Reshaping a small helical binder for an FeS cluster biogenesis protein

The target, an FeS cluster biogenesis domain-containing protein, posed a problem of mixed chemistry. Its site combined exposed methionine, proline and tyrosine side chains with charged residues and loops whose backbone offered hydrogen bonds. A binder had to cover the greasy patches without leaving polar groups buried and unpaired. Every structure and outcome here was computed, and none was measured.

Target sequence: MTAPEKVTGVELTEAAQQKASALLAQEGRDDLSLRIAVQPGGCAGLRYQLFFDDRSLDGDLVDEYEGVNLVVDRMSSPYLMGAKIDFADTIESQGFTIDNPNATGSCACGDSFS

Starting 66-residue minibinder: PPLFPMSDEEKLRMHRIGKRVFRRLAARAGDPAVRRQLRRLRDLYRDEFPGYPETEAEIEAVLAAQ

A model of the two together, with the target as the first chain:
């Protein structure tokens, strides 16, 4: 029996896991997951939506982390293969970042995580 | 059904990116994780991008080659 493998194709860094877990704990709900999805648009040709979501959609892919689950819908998953979700904590700003090799560059997510 | 419905123009833009995704995945088609993503991309084309059947066929051909 092999160890379970991640299935979404998206990496959630340790910093992003810790931040998402802390935010999720603040929500006071146990039915939320961290969802990432793509739409056309944005500075690298894709627009990312990163948010907490209580839905379970047909074809959702789920990676379990300590303190947070990462969910990617079936449409978004191939577009995000090899992508990395990180969290930046700099003097100028704090925020989740997405680096996606299927698009050029990275953008700070504009979703409501406050 | 998709999480975010798309217009025909948005589908064209996602198709152009989808061709780039396909080329990247096809280069590593022997990897089981990559093959799962190729199958997901093929199914997505069948279900959401019926206007681009040539790309669906190309993906299927890569999957069949292994």
């Amino acid at each position: 029996m092999t160890a379970p493998e991640k299935v979404t194709g998206v990496e959630l860094t340790e910093a992003a896991q810790q931040k998402a877990s802390a935010l999720l704990a603040q929500e006071g709900r146990d039915d939320l997951s961290l969802r990432i999805a793509v739409q056309p648009g944005g500075c690298a040709g894709l627009r990312y939506q990163l948010f907490f979501d209580d839905r379970s959609l047909d074809g959702d892919l789920v990676d379990e982390y300590e303190g947070v689950n990462l969910v990617v819908d079936r449409m978004s998953s191939p577009y995000l293969m090899g992508a990395k979700i990180d969290f930046a904590d700099t003097i100028e700003s704090q925020g989740f970042t997405i680096d996606n090799p299927n698009a050029t560059g990275s953008c700070a997510c504009g979703d409501s995580f406050s | 059904p998709p999480l975010f419905p798309m217009s025909d123009e948005e589908k064209l833009r996602m198709h152009r990116i989808g061709k780039r995704v396909f080329r990247r995945l096809a280069a590593r088609a022997g990897d089981p994780a990559v093959r799962r993503q190729l199958r997901r991309l093929r199914d997505l084309y069948r279900d959401e991008f019926p206007g681009y059947p040539e790309t669906e066929a190309e993906i299927e051909a890569v999957l069949a080659a292994q």

The binder met the site with an N-terminal loop and two helices. In each trial, a script made one or two swaps in the best design so far, and the result was compared with that design.

Trial 1. Phenylalanine 4 to tryptophan came with histidine 15 to asparagine. The phenylalanine, in the N-terminal loop, had rested on the target's Ala37, Gln39 and Gln49, while the histidine, in helix 1, only grazed target Tyr79. Predicted binding was essentially unchanged, and neither swap was kept. The larger ring lay on target Val38 and Gln39, apparently trading one set of contacts for another, and the asparagine stayed marginal.

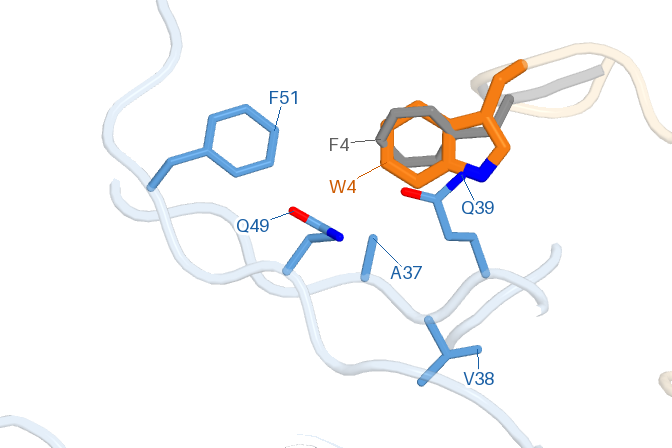
Phenylalanine 4 to tryptophan near target Ala37, Val38, Gln39 and Gln49, with the old side chain gray, the new one orange and target residues blue. Throughout, dashed lines are the polar contacts of just the one model drawn; the text goes by what most predictions agree on, which may be fewer bonds.

Trial 2. The swaps were arginine 24 to lysine in helix 1 and glutamine 37 to leucine in helix 2. The arginine had lain against target Pro101 and Asn102, hydrogen-bonding to the latter. The glutamine had bonded to target Ser77 and the Thr8 backbone while touching Met81. The pair was predicted to impair binding. Lysine made only a bond to the Pro101 backbone, and leucine kept only Met81, so lost hydrogen bonds at either position may have been responsible.

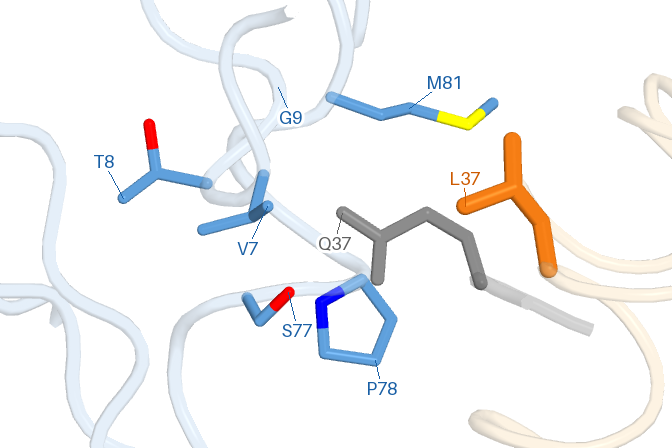
Glutamine 37 to leucine, with target Thr8, Ser77 and Met81.

Trial 3. Valine 21 to lysine was paired with glutamine 37 to glutamate. The valine, in helix 1, had nestled against target Pro78, Tyr79 and Asn102, and the glutamine held its bonds to Thr8 and Ser77. This design was a poorer predicted binder. Lysine bonded to Asn102 and the Pro78 backbone but left Tyr79. Glutamate, which cannot donate hydrogen bonds as an amide does, retained just Met81. Either new charge could have been costly.

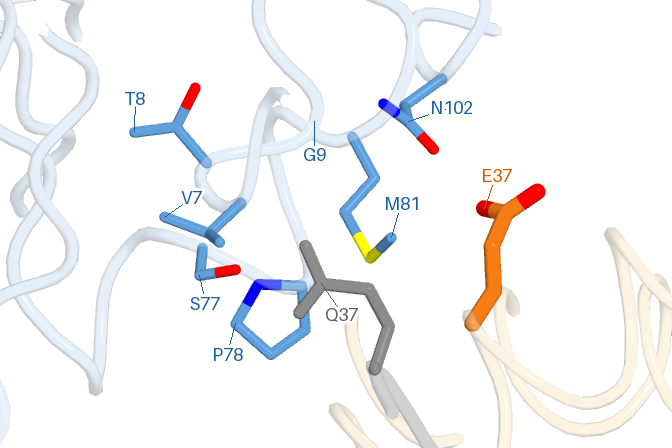
Glutamine 37 to glutamate, with target Thr8, Ser77, Pro78 and Met81.

Trial 4. A single swap, glutamate 48 to aspartate, shortened a helix 2 residue that had barely reached target Arg74. The prediction hardly moved, and the swap was not retained. Aspartate formed a salt bridge with Arg74 while the binder's Asp47 lost its own, suggesting that one acid simply stood in for another.

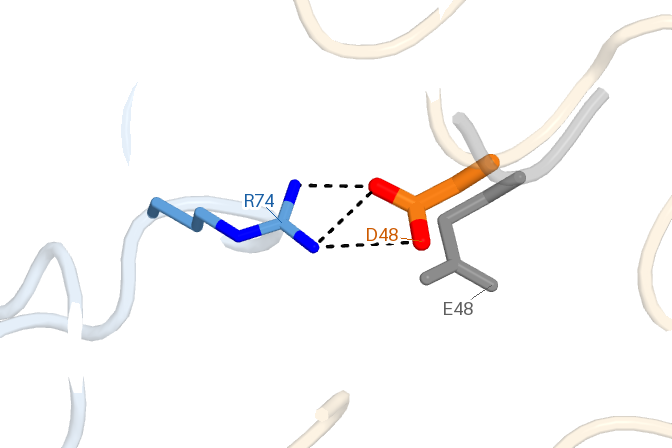
Glutamate 48 to aspartate beside target Arg74.

Trial 5. Helix 2 received leucine 41 to asparagine and leucine 44 to glycine. These leucines had covered target Pro78 and Met75, respectively. The result was a large predicted loss. Asparagine still touched Pro78, but glycine left Met75, and the binder's Val21 slipped off Pro78. Removing two hydrophobic side chains probably weakened the central packing, and glycine may also have loosened the helix.

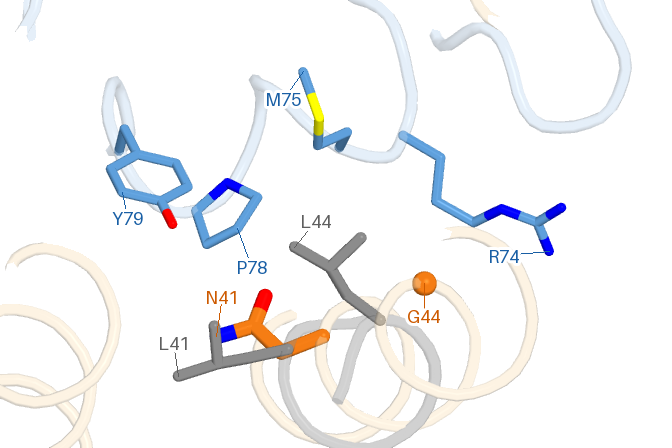
Leucine 41 to asparagine and leucine 44 to glycine, with target Arg74, Met75, Pro78 and Tyr79.

Trial 6. Arginine 40 to lysine accompanied leucine 41 to glutamine. The arginine, in helix 2, had touched target Leu61 and bonded to the Val7 backbone, and the leucine sat on Pro78. The design was predicted to bind far worse. Lysine preserved the bond and moved to Met81. Glutamine stayed on Pro78, but the binder's Val21 lost both Pro78 and Tyr79. A polar amide plausibly suited this greasy patch poorly, though its effect was not isolated.

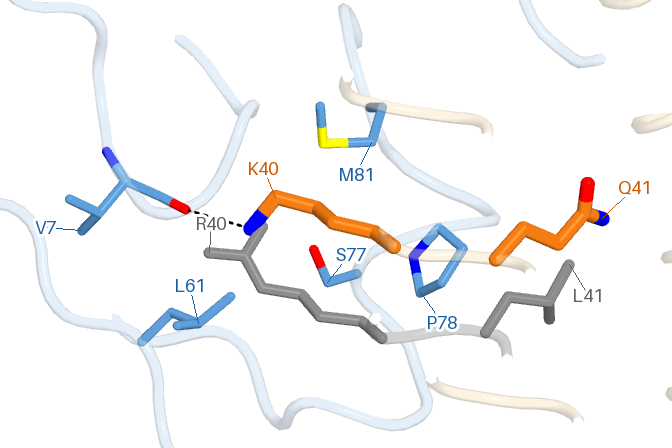
Arginine 40 to lysine and leucine 41 to glutamine, with target Val7, Leu61, Pro78 and Met81.

Trial 7. Histidine 15 to valine and leucine 41 to tyrosine replaced a residue at the fringe of target Tyr79 and one resting on Pro78. A predicted loss followed. Valine remained peripheral, while tyrosine touched both Pro78 and Tyr79 and bonded to the Pro78 backbone. However, the binder's Val21 again lost those two residues, hinting that position 41 needed leucine's shape as well as its nonpolar character to support the neighboring packing.

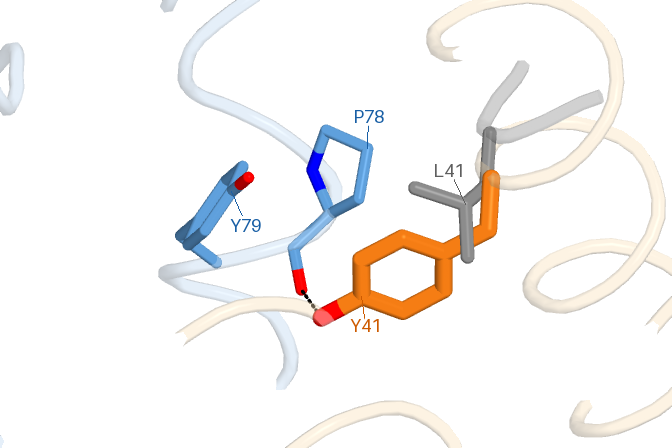
Leucine 41 to tyrosine beside target Pro78 and Tyr79.

Trial 8. Isoleucine 17 to valine in helix 1 came with aspartate 47 to glutamate in helix 2. The isoleucine had contacted target Gly45, Leu46 and Tyr79, and the aspartate had paired with Arg74. Together they were predicted to improve binding, and this became the best design so far. Valine touched Leu46, Tyr79 and Ser114, glutamate kept the salt bridge, and the binder's Arg20 gained a bond to the Ser114 backbone. The smaller hydrophobe may have fitted more easily, or the longer acid may have reached more comfortably.

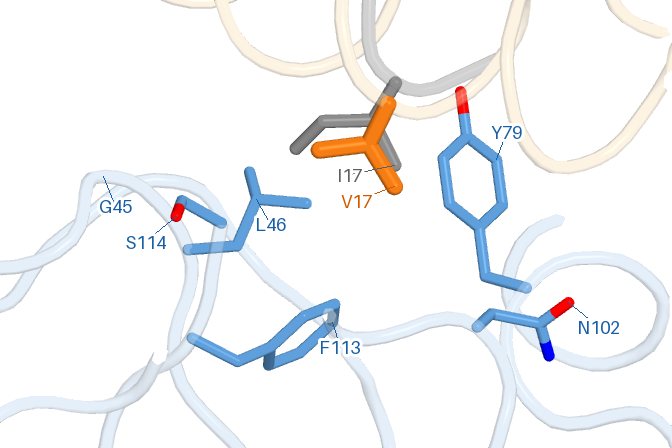
Isoleucine 17 to valine, with target Gly45, Leu46, Tyr79 and Ser114.

Trial 9. Alanine 33 to tryptophan enlarged a helix 2 residue that had only brushed target Met81. On its own, it caused a large predicted loss. The ring reached target Gly9 and Met81, but the binder's Gln37 lost Ser77 and its Val21 lost Tyr79. The added bulk probably displaced more useful contacts than it made.

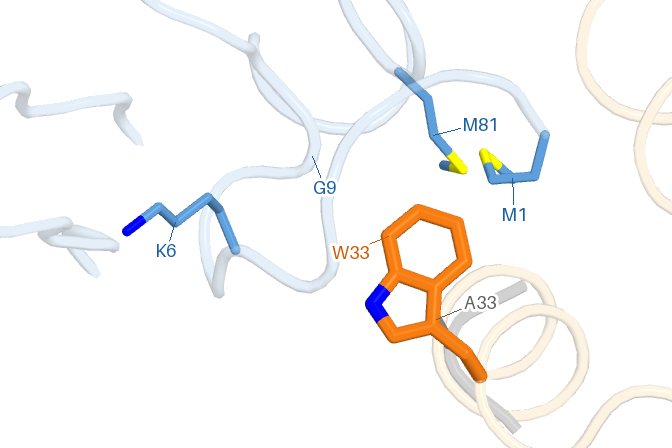
Alanine 33 to tryptophan near target Gly9 and Met81.

Trial 10. Proline 1 to serine altered the binder's first residue, which had scarcely touched target Arg74. The design was a better predicted binder and became the best design so far, carrying Val17 and Glu47 with it. Serine made no lasting contact with the target, so the contacts did not explain the gain.

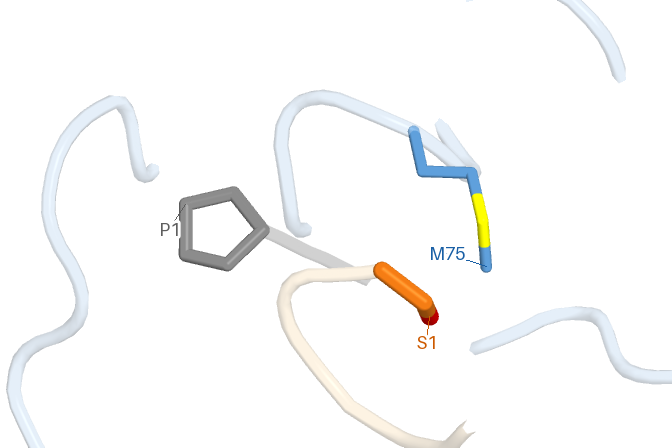
Proline 1 to serine near target Met75, with the old binder laid onto the new pose.

Trial 11. Valine 17 to alanine was combined with leucine 41 to tyrosine. The valine had touched target Leu46, Tyr79 and Ser114, and the leucine Pro78. Predicted binding fell sharply. Alanine reached only Leu46, and tyrosine spread over Pro78 and Tyr79. Although valine had served in place of isoleucine, alanine may have been too small. The tyrosine, already part of one predicted loss, could equally have contributed.

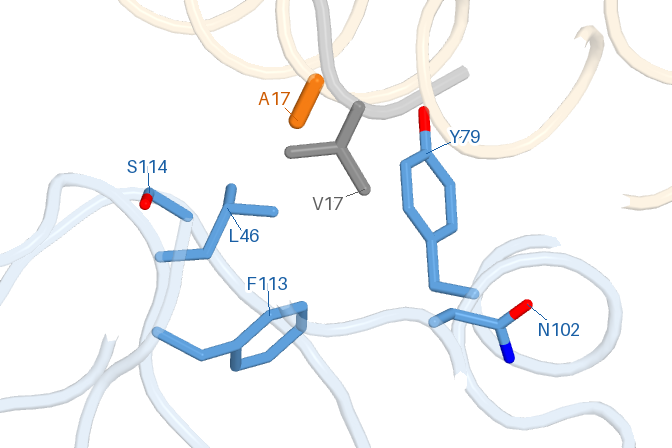
Valine 17 to alanine, with target Leu46, Tyr79 and Ser114.

Trial 12. The swaps were proline 2 to lysine and methionine 14 to isoleucine. The proline had skimmed target Leu57, Asp73 and Met75. The methionine, in helix 1, had lain among Pro40, Leu46 and Tyr79, with a backbone hydrogen bond to Tyr79. The outcome was a predicted tie, and both were dropped. Lysine found no stable partner, while isoleucine preserved the methionine's contacts and added Met75, suggesting that another sizeable hydrophobe could fill this spot.

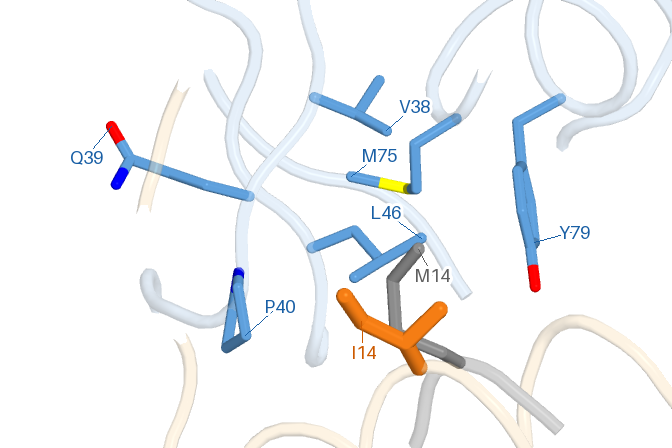
Methionine 14 to isoleucine, with target Pro40, Leu46, Met75 and Tyr79.

Trial 13. Arginine 20 to tyrosine joined glutamine 37 to valine. The arginine, in helix 1, had bonded to target Thr104 and the backbones of Asn102 and Ser114. The glutamine had bonded to Ser77 and touched Met81. These swaps were predicted to impair binding severely. Tyrosine lay on Asn102 and Thr104, and valine on Pro78 and Met81, but neither made a hydrogen bond. Packing alone apparently could not replace the polar links.

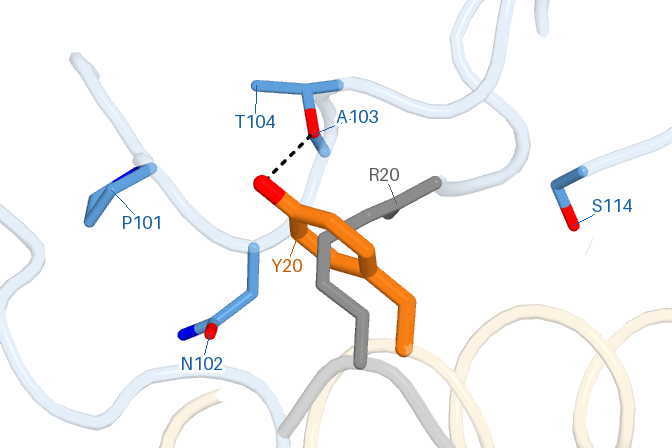
Arginine 20 to tyrosine, with target Asn102, Thr104 and Ser114.

Trial 14. Arginine 40 to alanine and glutamate 47 to isoleucine removed two charges from helix 2. The arginine had leaned on target Leu61 and Pro78, and the glutamate had paired with Arg74. The design was predicted to bind about as well as before and was not adopted. Alanine still touched Pro78, and isoleucine lay against Arg74. Neither charge seemed essential, unless the two effects cancelled.

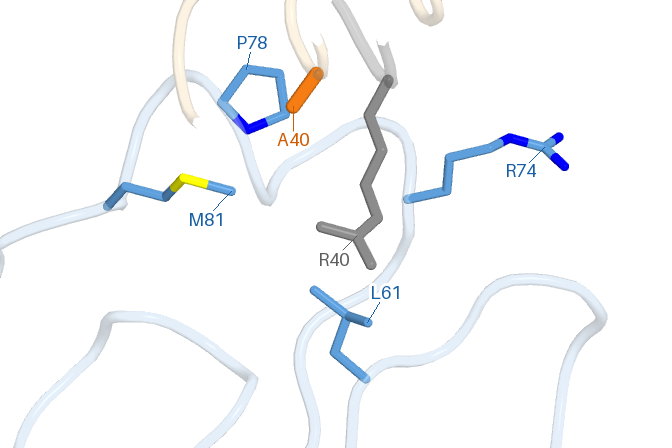
Arginine 40 to alanine, with target Leu61, Pro78 and Met81.

Trial 15. Glutamate 10 to leucine came with phenylalanine 49 to methionine. The glutamate, in helix 1, had rested on target Pro40, and the phenylalanine, in the loop after helix 2, had grazed Tyr79. This was a much poorer predicted binder. Both replacements made the same contacts as their predecessors, leaving the loss unexplained at the interface. An effect on the binder's own fold was one possibility.

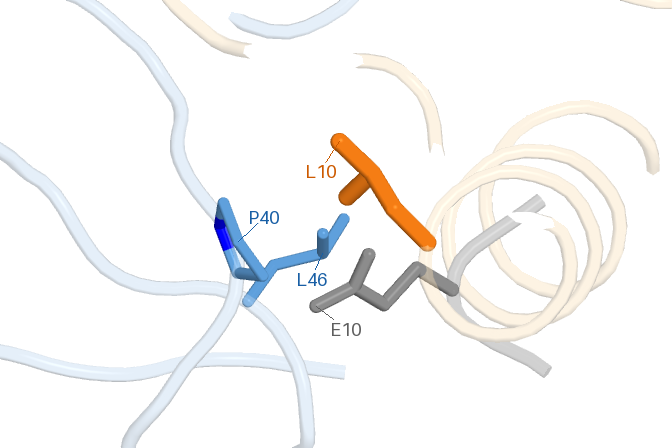
Glutamate 10 to leucine beside target Pro40 and Leu46.

Trial 16. Leucine 3 to glutamate was tried with arginine 20 to tyrosine. The leucine, in the N-terminal loop, had no persistent target contact at this stage, whereas the arginine bonded to target Asn102, Thr104 and Ser114. A large predicted loss resulted. Glutamate found no partner, and tyrosine merely touched Asn102. Both Tyr20 designs had thus fared badly, pointing to the arginine's hydrogen bonds, although each included a second swap.

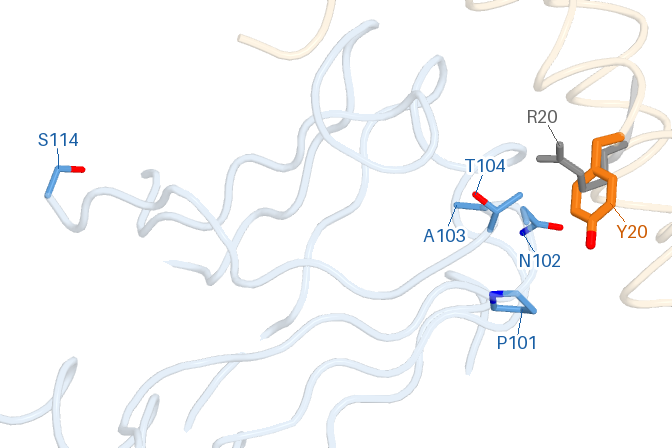
Arginine 20 to tyrosine, with target Pro101, Asn102, Thr104 and Ser114.

Trial 17. Arginine 13 to glutamate in helix 1 was paired with arginine 40 to methionine in helix 2. The first arginine had touched target Gly45, and the second Leu61 and Pro78. The pair brought a predicted gain and was kept. The binder shifted on the target, placing glutamate against Pro40 and methionine against Ser77 and Met81, while its Phe4 picked up target Gln49 and Phe51. Methionine may have suited the partly greasy surface, but the second swap and the shift prevented assigning credit.

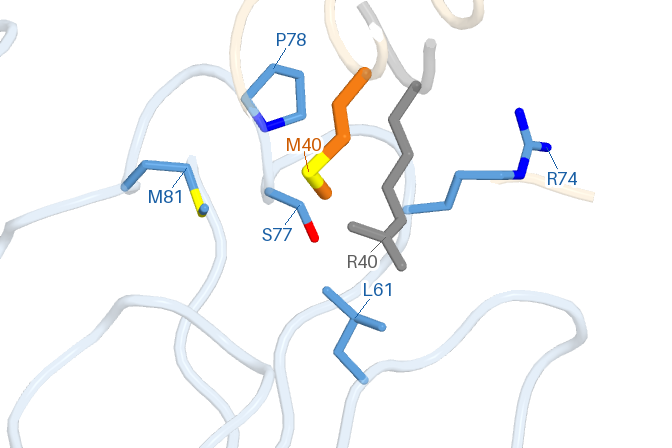
Arginine 40 to methionine, with target Leu61, Ser77, Pro78 and Met81.

That design was the best overall, carrying Ser1, Glu13, Val17, Met40 and Glu47. It was predicted to bind far better than the starting design, with a confidently modelled interface.

Final sequence: SPLFPMSDEEKLEMHRVGKRVFRRLAARAGDPAVRRQLRMLRDLYREEFPGYPETEAEIEAVLAAQ

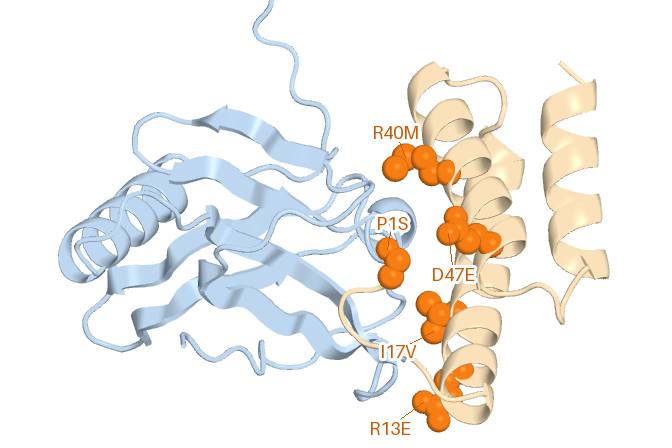
The final complex, with the target pale blue, the binder pale orange and side chains that differ from the start as orange spheres.

The predictions favored a closely fitted hydrophobic center over the target's Leu46, Met75, Pro78 and Tyr79. The binder supplied it with methionine or isoleucine at 14, valine at 17, and leucines at 41 and 44. Beside this center, its Met40 covered target Met81, and its Phe4 lay across the target's strands at Ala37, Gln39, Gln49 and Phe51.

Around the rim, the predictions favored hydrogen-bonding side chains. The binder's Gln37 and Arg24 ended up bonded to target Asn102 and the backbones of Pro78 and Pro101. Arginine also appeared preferable to tyrosine at 20, although its bonds did not persist in the final pose. Acids at 47 and 48 paired with target Arg74, but the charge at 47 seemed dispensable.

The clearest thing to avoid was tryptophan's bulk at binder position 33. On evidence from paired swaps, the predictions also disfavored amides or tyrosine at 41, lysine at 21, tiny residues at 17 or 44, replacing Gln37, and changing Glu10 and Phe49 together.